The target was an AsnC family transcriptional regulator from Pseudomonadota.

Target sequence: METLDRFDLAILNELQNDGRLSNAELATRVGLSAAPCWRRVKALEESGFITGYRAEINRQKMGLGVLAFVRLDANRNSGDVLHALEEAIRQIPEVISCHYISGTGTFELQVVSRDLHTFSQFAREVLINLPNVKDLHTSFSLGEVKASSALPLGHLQPQPTTATPPRSRP

Starting binder: MVELPEEESERVLEAAYDAAKRDPDIIVQVNMFRDENGDLIVIIIITTPESVLIVVYRIPKPN

The predicted pose of the binder on its target:
Amino acid sequence: METLDRFDLAILNELQNDGRLSNAELATRVGLSAAPCWRRVKALEESGFITGYRAEINRQKMGLGVLAFVRLDANRNSGDVLHALEEAIRQIPEVISCHYISGTGTFELQVVSRDLHTFSQFAREVLINLPNVKDLHTSFSLGEVKASSALPLGHLQPQPTTATPPRSRP
Amino acid sequence: MVELPEEESERVLEAAYDAAKRDPDIIVQVNMFRDENGDLIVIIIITTPESVLIVVYRIPKPN
Repeated sequence: METLDRFDLAILNELQNDGRLSNAELATRVGLSAAPCWRRVKALEESGFITGYRAEINRQKMGLGVLAFVRLDANRNSGDVLHALEEAIRQIPEVISCHYISGTGTFELQVVSRDLHTFSQFAREVLINLPNVKDLHTSFSLGEVKASSALPLGHLQPQPTTATPPRSRP
Repeated sequence: MVELPEEESERVLEAAYDAAKRDPDIIVQVNMFRDENGDLIVIIIITTPESVLIVVYRIPKPN
């Protein structure tokens, strides 16, 4: 935190909203010349504040019409068993995200599938058979109300002088 | 609670899922676990403002 200044935060905000900005456009938007902007972006990448750039792909157009939220409960929570389950999950391309959660379940998965029949088959043949899985609890997305979006970074501002704070405040 | 064959239960699930896309008051959930005998139990829960329908089917354990 103490290594990020207001220019670094402005760069992060601009890039998380449009990762295809040229360095010249980015520099103009954040009030830097091109060379210092470029160096700051590289430093953010090398230090791990920027983890990558990816295209966002429309899953409906790709024929992946089902998004399921799967709560996966495991029988035992020993460290070795849990690591084996985690590794198995990482290898499953249909699982596009997975979180180890607090509460009654063990993992929360987001699973994509072509259709409901394919999802049901995948759950019965793959997910329930993962090491030490006991229960699956599934709900389906009926519509995306808000896509994954920019992280709110307003708490890192050393001084809130911007006239229109970014998406960090509703 | 209604126990139905696998094929019929999955048709109910698909119909409920399609209905829920048009009517946000319809909730569809699927739970799945193995019972004490190793049989796979699949529970489809369909909730509306008026009622709850629970459809269950079973896949026998592999031997």

All structures and binding outcomes here were predicted by computer, and none was measured.

## Round 1: E10M+A20S

Both mutations lay in the binder's helix, where E10 formed a hydrogen bond with target S120 and a salt bridge with R124, and A20 rested against target L142. In the prediction, the mutant looked like a wash, so the starting design remained the reference. M10 lay against S120, S20 still met L142, and binder Y57 lost its hydrogen bond to R124. These polar links were apparently dispensable, or offset by the new packing.

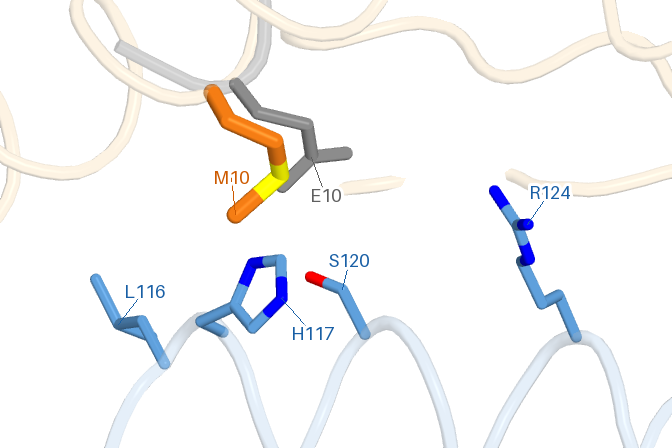
E10M beside target L116, H117, S120 and R124, with the old side chain gray, the new one orange and target residues blue. In every panel, a dashed line is a polar contact in that particular model; some don't hold up in repeat predictions, and the text doesn't count them.

## Round 2: K21T+Y57H

Binder K21, in the helix, grazed target L142, while Y57, in strand 4, hydrogen-bonded to target R124. The modelled interface after K21T+Y57H was plausibly less stable. T21 still grazed L142, but H57 made no steady contact. Binder E10 traded S120 and R124 for target H117, and binder L13 left target L116. The shorter histidine may have unsettled this region, though its effect was not isolated.

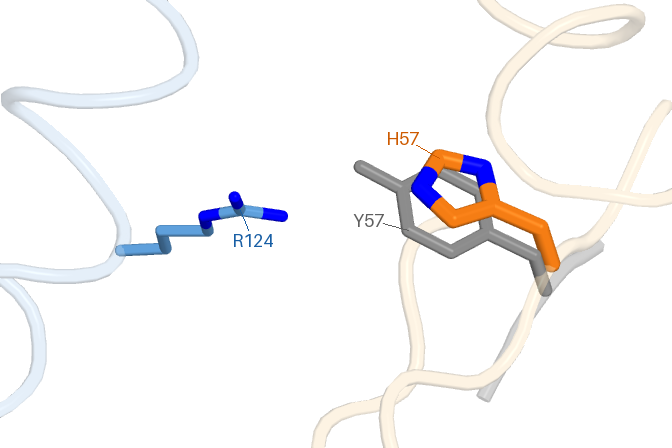
Y57H beside target R124.

## Round 3: D25N+N31H

Binder D25 sat in a loop without steady target contact, while N31, in strand 2, touched and hydrogen-bonded to target H137. The prediction suggested that this variant may well bind more tightly, and it became the reference. N25 stayed off the interface, whereas H31 gave up the hydrogen bond but lay against both target D135 and H137. The ring's broader coverage of the target strand was a likely explanation.

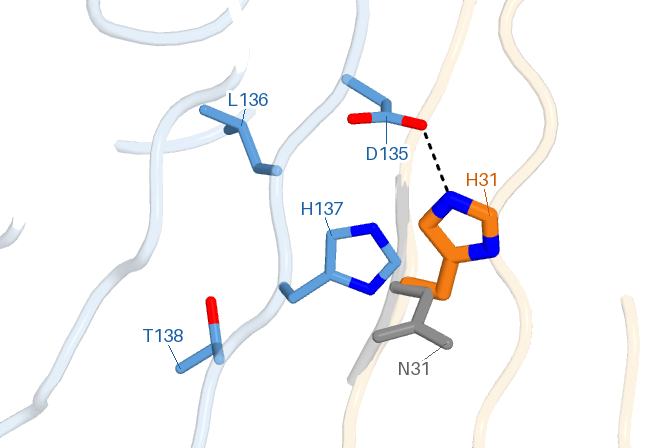
N31H beside target D135, L136, H137 and T138.

## Round 4: Q29I+M32Q

In binder strand 2, Q29 brushed target T138 and S139. M32 nestled among target A123, R124, I128 and L136, and shared a backbone hydrogen bond with L136. The mutant looked like a step backward in predicted binding. I29 remained peripheral, and Q32 kept only the L136 interactions. Binder Y57 lost R124, binder I59 moved against it, and binder E10 switched from target S120 to H117. A polar amide probably suited this largely hydrophobic pocket poorly.

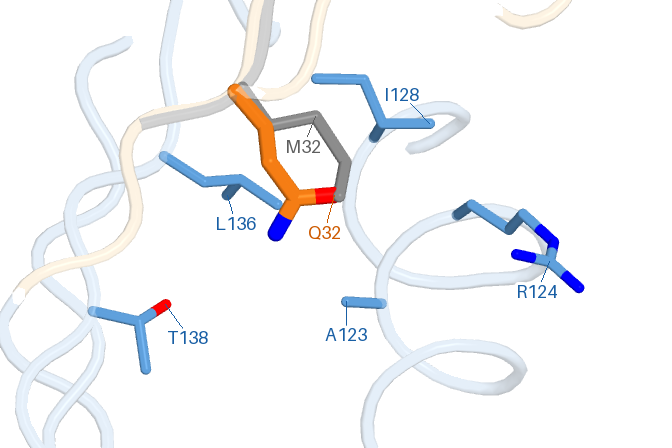
M32Q among target A123, R124, I128, L136 and T138.

## Round 5: M32Q+I59L

The pocket-filling binder M32 again became glutamine, now alongside a mutation of I59, which skimmed target R124 from strand 4. The computed interface was plausibly less stable than that of the reference. L59 still skimmed R124, and Q32 again held only target L136. Two similar losses with different accompanying mutations pointed to M32Q as the likely cause.

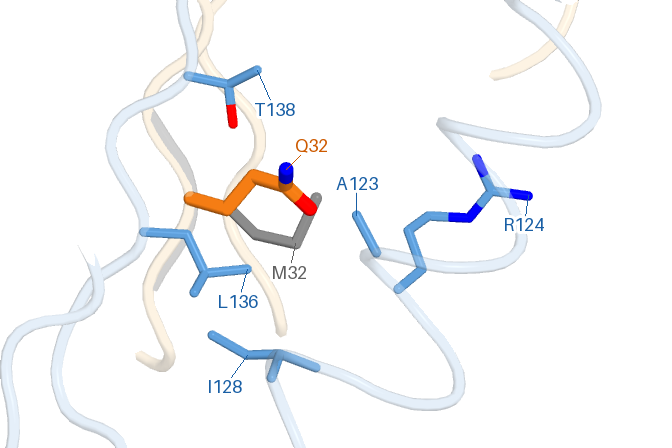
M32Q with target A123, R124, I128, L136 and T138.

## Round 6: E6M+E14Q

In the binder's helix, E6 formed a salt bridge with target R124, and E14 leaned on target L116. By the prediction, this variant may well bind more tightly than the reference, and both mutations were carried forward. M6 packed against R124, Q14 kept L116, and binder E10 moved its hydrogen bond from target S120 to H117. Arginine offers a hydrocarbon stem as well as a charge, which may have suited methionine, although removing the charge at position 14 could also have helped.

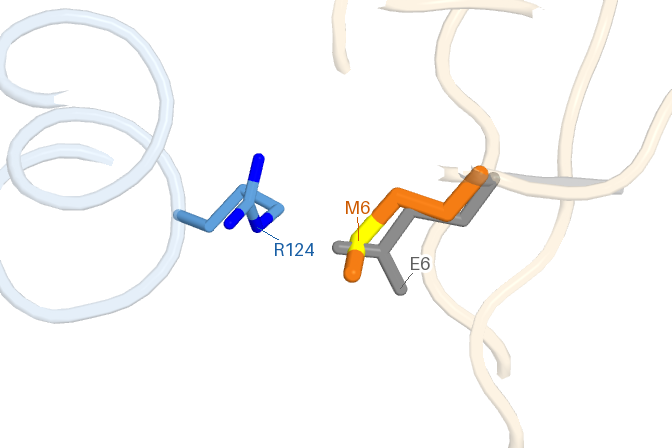
E6M beside target R124.

## Round 7: L13G+R34N

Binder L13 pressed on target L116 from the helix, and R34 hydrogen-bonded to target N129 from strand 2. Frankly, the mutant looked like a large step backward in the prediction. It could not be placed reliably on the target, so its contacts were unknown. Glycine removes a packing side chain and tends to destabilize helices, while asparagine lacks arginine's reach; either could have contributed.

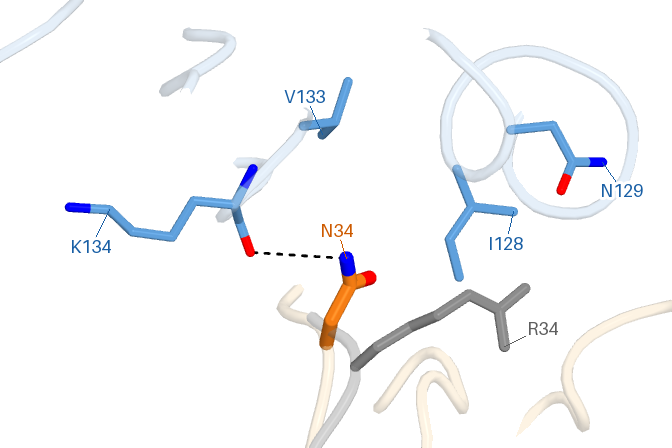
R34N near target I128, N129, V133 and K134.

## Round 8: F33L+L40H

Binder F33, in strand 2, lay against target D135, and L40, in strand 3, against target R124 and I128. The predicted interface after F33L+L40H was plausibly far less stable. L33 only brushed target K134 and D135, and H40 kept I128 alone. R124 also lost its contacts with binder Y57, while gaining one with binder I59. A polar ring probably disrupted the packing around R124, and the smaller residue at 33 may have added to the cost.

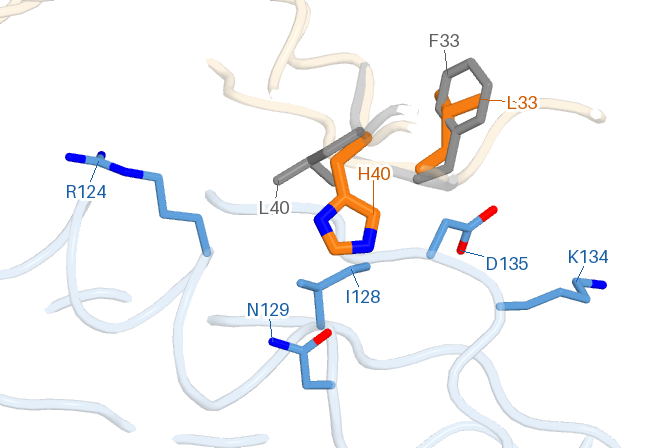
F33L+L40H near target R124, I128, N129, K134 and D135.

## Round 9: Q29M+L40E

Binder Q29 made only glancing contact with target T138 and S139, whereas L40 sat against target R124 and I128. According to the model, this variant may well bind far less tightly than the reference. M29 stayed marginal, E40 touched only I128, and binder Y57 no longer packed against R124. Glutamate formed no salt bridge with the nearby arginine, and the result suggested that position 40 needed a nonpolar side chain.

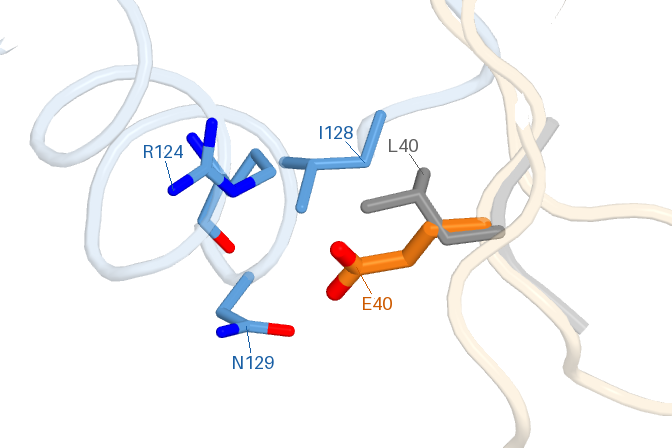
L40E near target R124, I128 and N129.

## Round 10: M32W+I59D

Binder M32 occupied the pocket formed by target A123, R124, I128 and L136, with binder I59 at the fringe of R124. The mutant looked like a setback for predicted binding. W32 gained target S120 but lost I128, D59 stayed at the fringe, and binder Y57 lost its packing against R124. The rigid indole may have fitted less well than flexible methionine, though the new charge at 59 could have shared the blame.

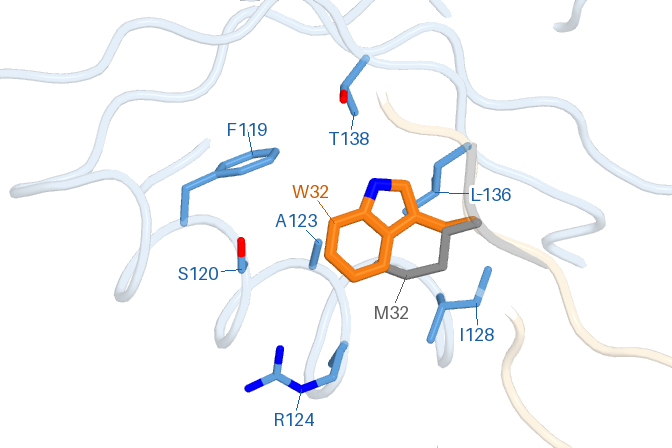
M32W among target F119, S120, A123, R124, I128, L136 and T138.

## Round 11: E10M+V56R

Binder E10 now hydrogen-bonded to target H117 and paired with R124, while V56, in strand 4, had no steady target contact. The modelled interface was plausibly as stable as before, and the reference was kept. M10 settled against target S120, R56 stayed off the interface, and binder L13 slipped from target L116. As in round 1, the salt bridge from position 10 appeared replaceable.

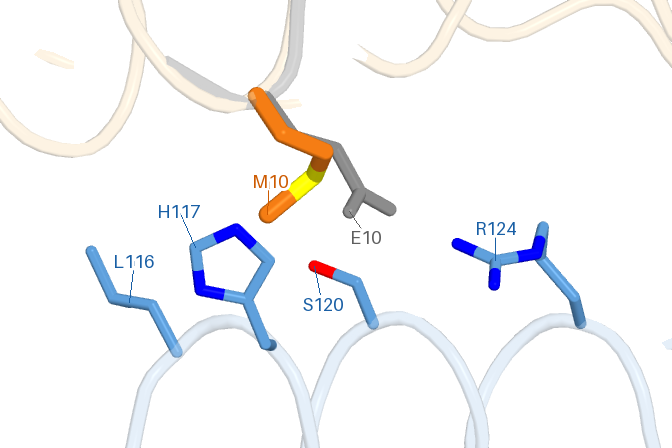
E10M near target L116, H117, S120 and R124.

## Round 12: S9A+V30I

Binder S9, in the helix, made no lasting target contact. V30, in strand 2, touched target F140 and shared a backbone hydrogen bond with T138. The prediction indicated that the variant may well bind as tightly as the reference, which stayed unchanged. A9 gained no contact, I30 preserved both interactions, and binder E10 shifted from target H117 to S120. The site seemed to accept an extra carbon without rewarding it.

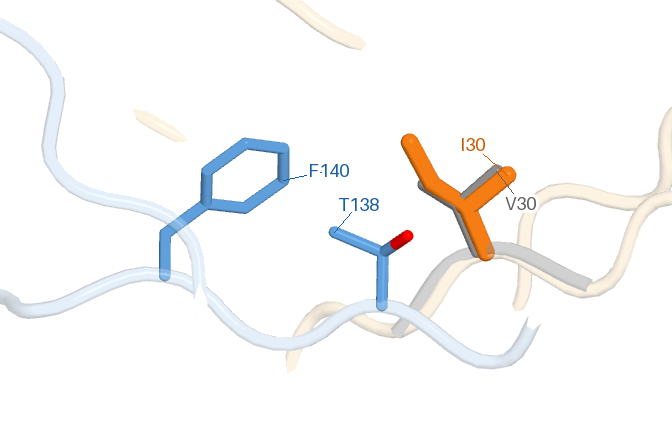
V30I beside target T138 and F140.

## Round 13: I43D+S51G

Neither binder I43, in strand 3, nor S51, in strand 4, steadily touched the target. The mutant looked like an improvement in the prediction and became the reference. Both new residues also lay off the interface, but binder H31 gained a hydrogen bond to target D135. A subtle adjustment of the binder's sheet was possible, but direct contacts at the mutated positions did not explain the gain.

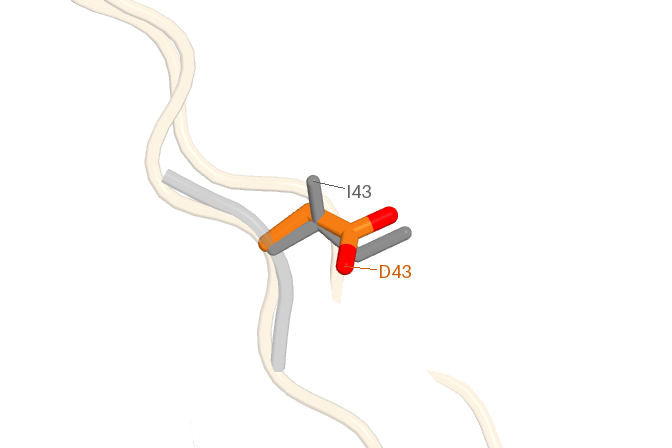
I43D, with no target residue close enough to be drawn.

## Round 14: V30A+R34E

Along binder strand 2, the V30 side chain met target F140, and R34 hydrogen-bonded to target N129. The computed interface after V30A+R34E was plausibly less stable. A30 retained the backbone bond to target T138 but lost F140, while E34 lost N129 and merely grazed target K134. Binder Y57 also stopped packing against target R124. Alanine was probably too short for its site, but its effect could not be separated from the charge reversal.

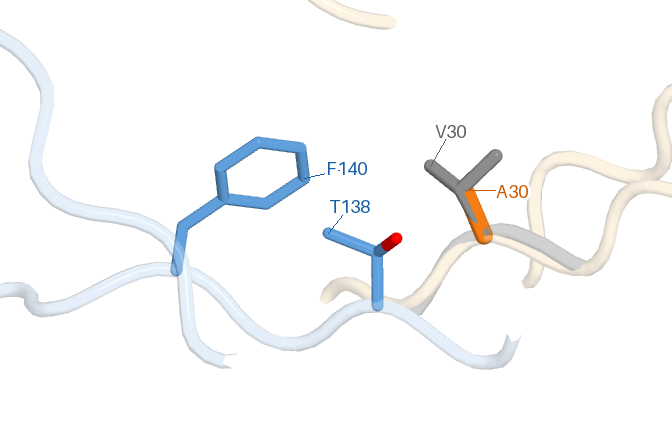
V30A beside target T138 and F140.

## Round 15: A20K+R34I

Binder A20 set its methyl group against target L142, and R34 reached target N129. As modelled, this variant may well bind far less tightly than the reference. No dependable arrangement of the complex emerged. Lysine may have crowded L142, and isoleucine's side chain cannot hydrogen-bond. Since the complex had survived the loss of R34 in round 14, that missing bond alone seemed an insufficient explanation.

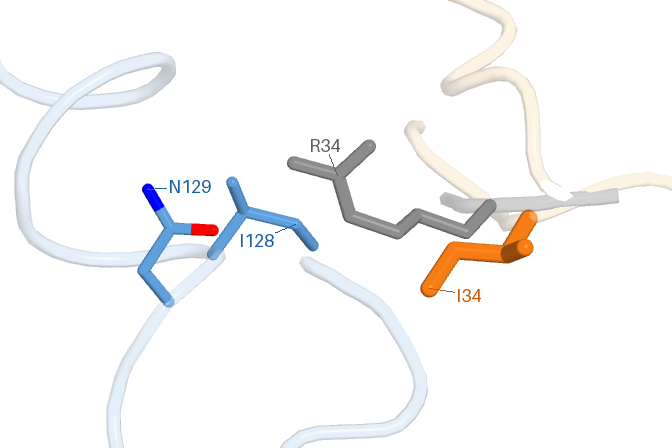
R34I near target I128 and N129, with the variant laid onto the earlier design's pose.

## Round 16: Q14T+Y17W

In the binder's helix, Q14 rested on target L116, and Y17 spanned target L116, F140 and L142. The mutant looked like a step backward in predicted binding. W17 retained all three partners, but T14 scarcely reached L116. Threonine's shorter, branched side chain is also less favorable in a helix and may have caused the loss, although a poorer fit of tryptophan remained possible.

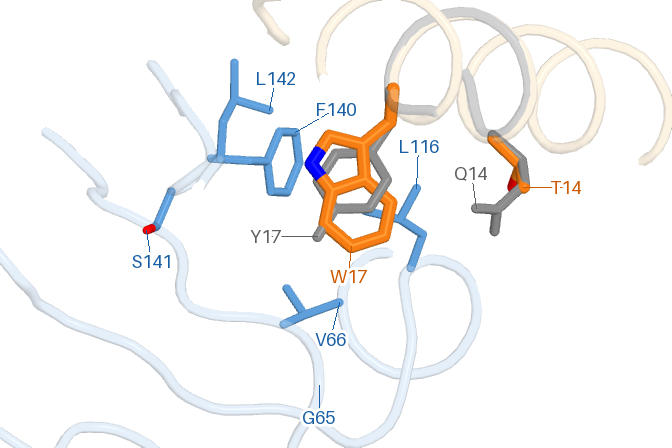
Q14T+Y17W near target G65, V66, L116, F140, S141 and L142.

## The design and its interface

The best design, from round 13, carried E6M+E14Q+D25N+N31H+I43D+S51G. Its predicted binding ranked far above that of the starting design, and its interface was modelled with confidence.

Final binder: MVELPMEESERVLQAAYDAAKRDPNIIVQVHMFRDENGDLIVDIIITTPEGVLIVVYRIPKPN

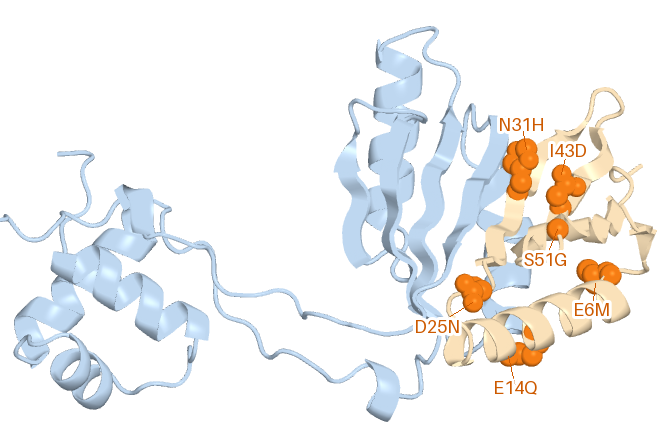
The final complex, with the target pale blue, the binder pale orange and side chains that differ from the start as orange spheres.

The predictions favored a binder whose strand 2 paired with the target's backbone at L136 and T138, supported by hydrophobic side chains. The clearest preferences were flexible methionine at binder position 32 and leucine at 40, both against target R124 and I128, with binder M6 and Y57 also gathered around R124. Binder position 30 accepted valine or isoleucine against target F140, and histidine at 31 covered target D135 and H137. Binder L13, Q14, Y17 and a small residue at 20 covered the target patch of L116, F140 and L142, while position 10 tolerated glutamate or methionine.

The predictions argued against polar residues at binder positions 32 and 40, bulky ones at 20 and 32, and shorter ones at 13, 14, 30 and 57. Every variant that replaced binder R34, the partner of target N129, also fared worse. Because mutations came in pairs, these preferences were inferences, best supported where several variants agreed.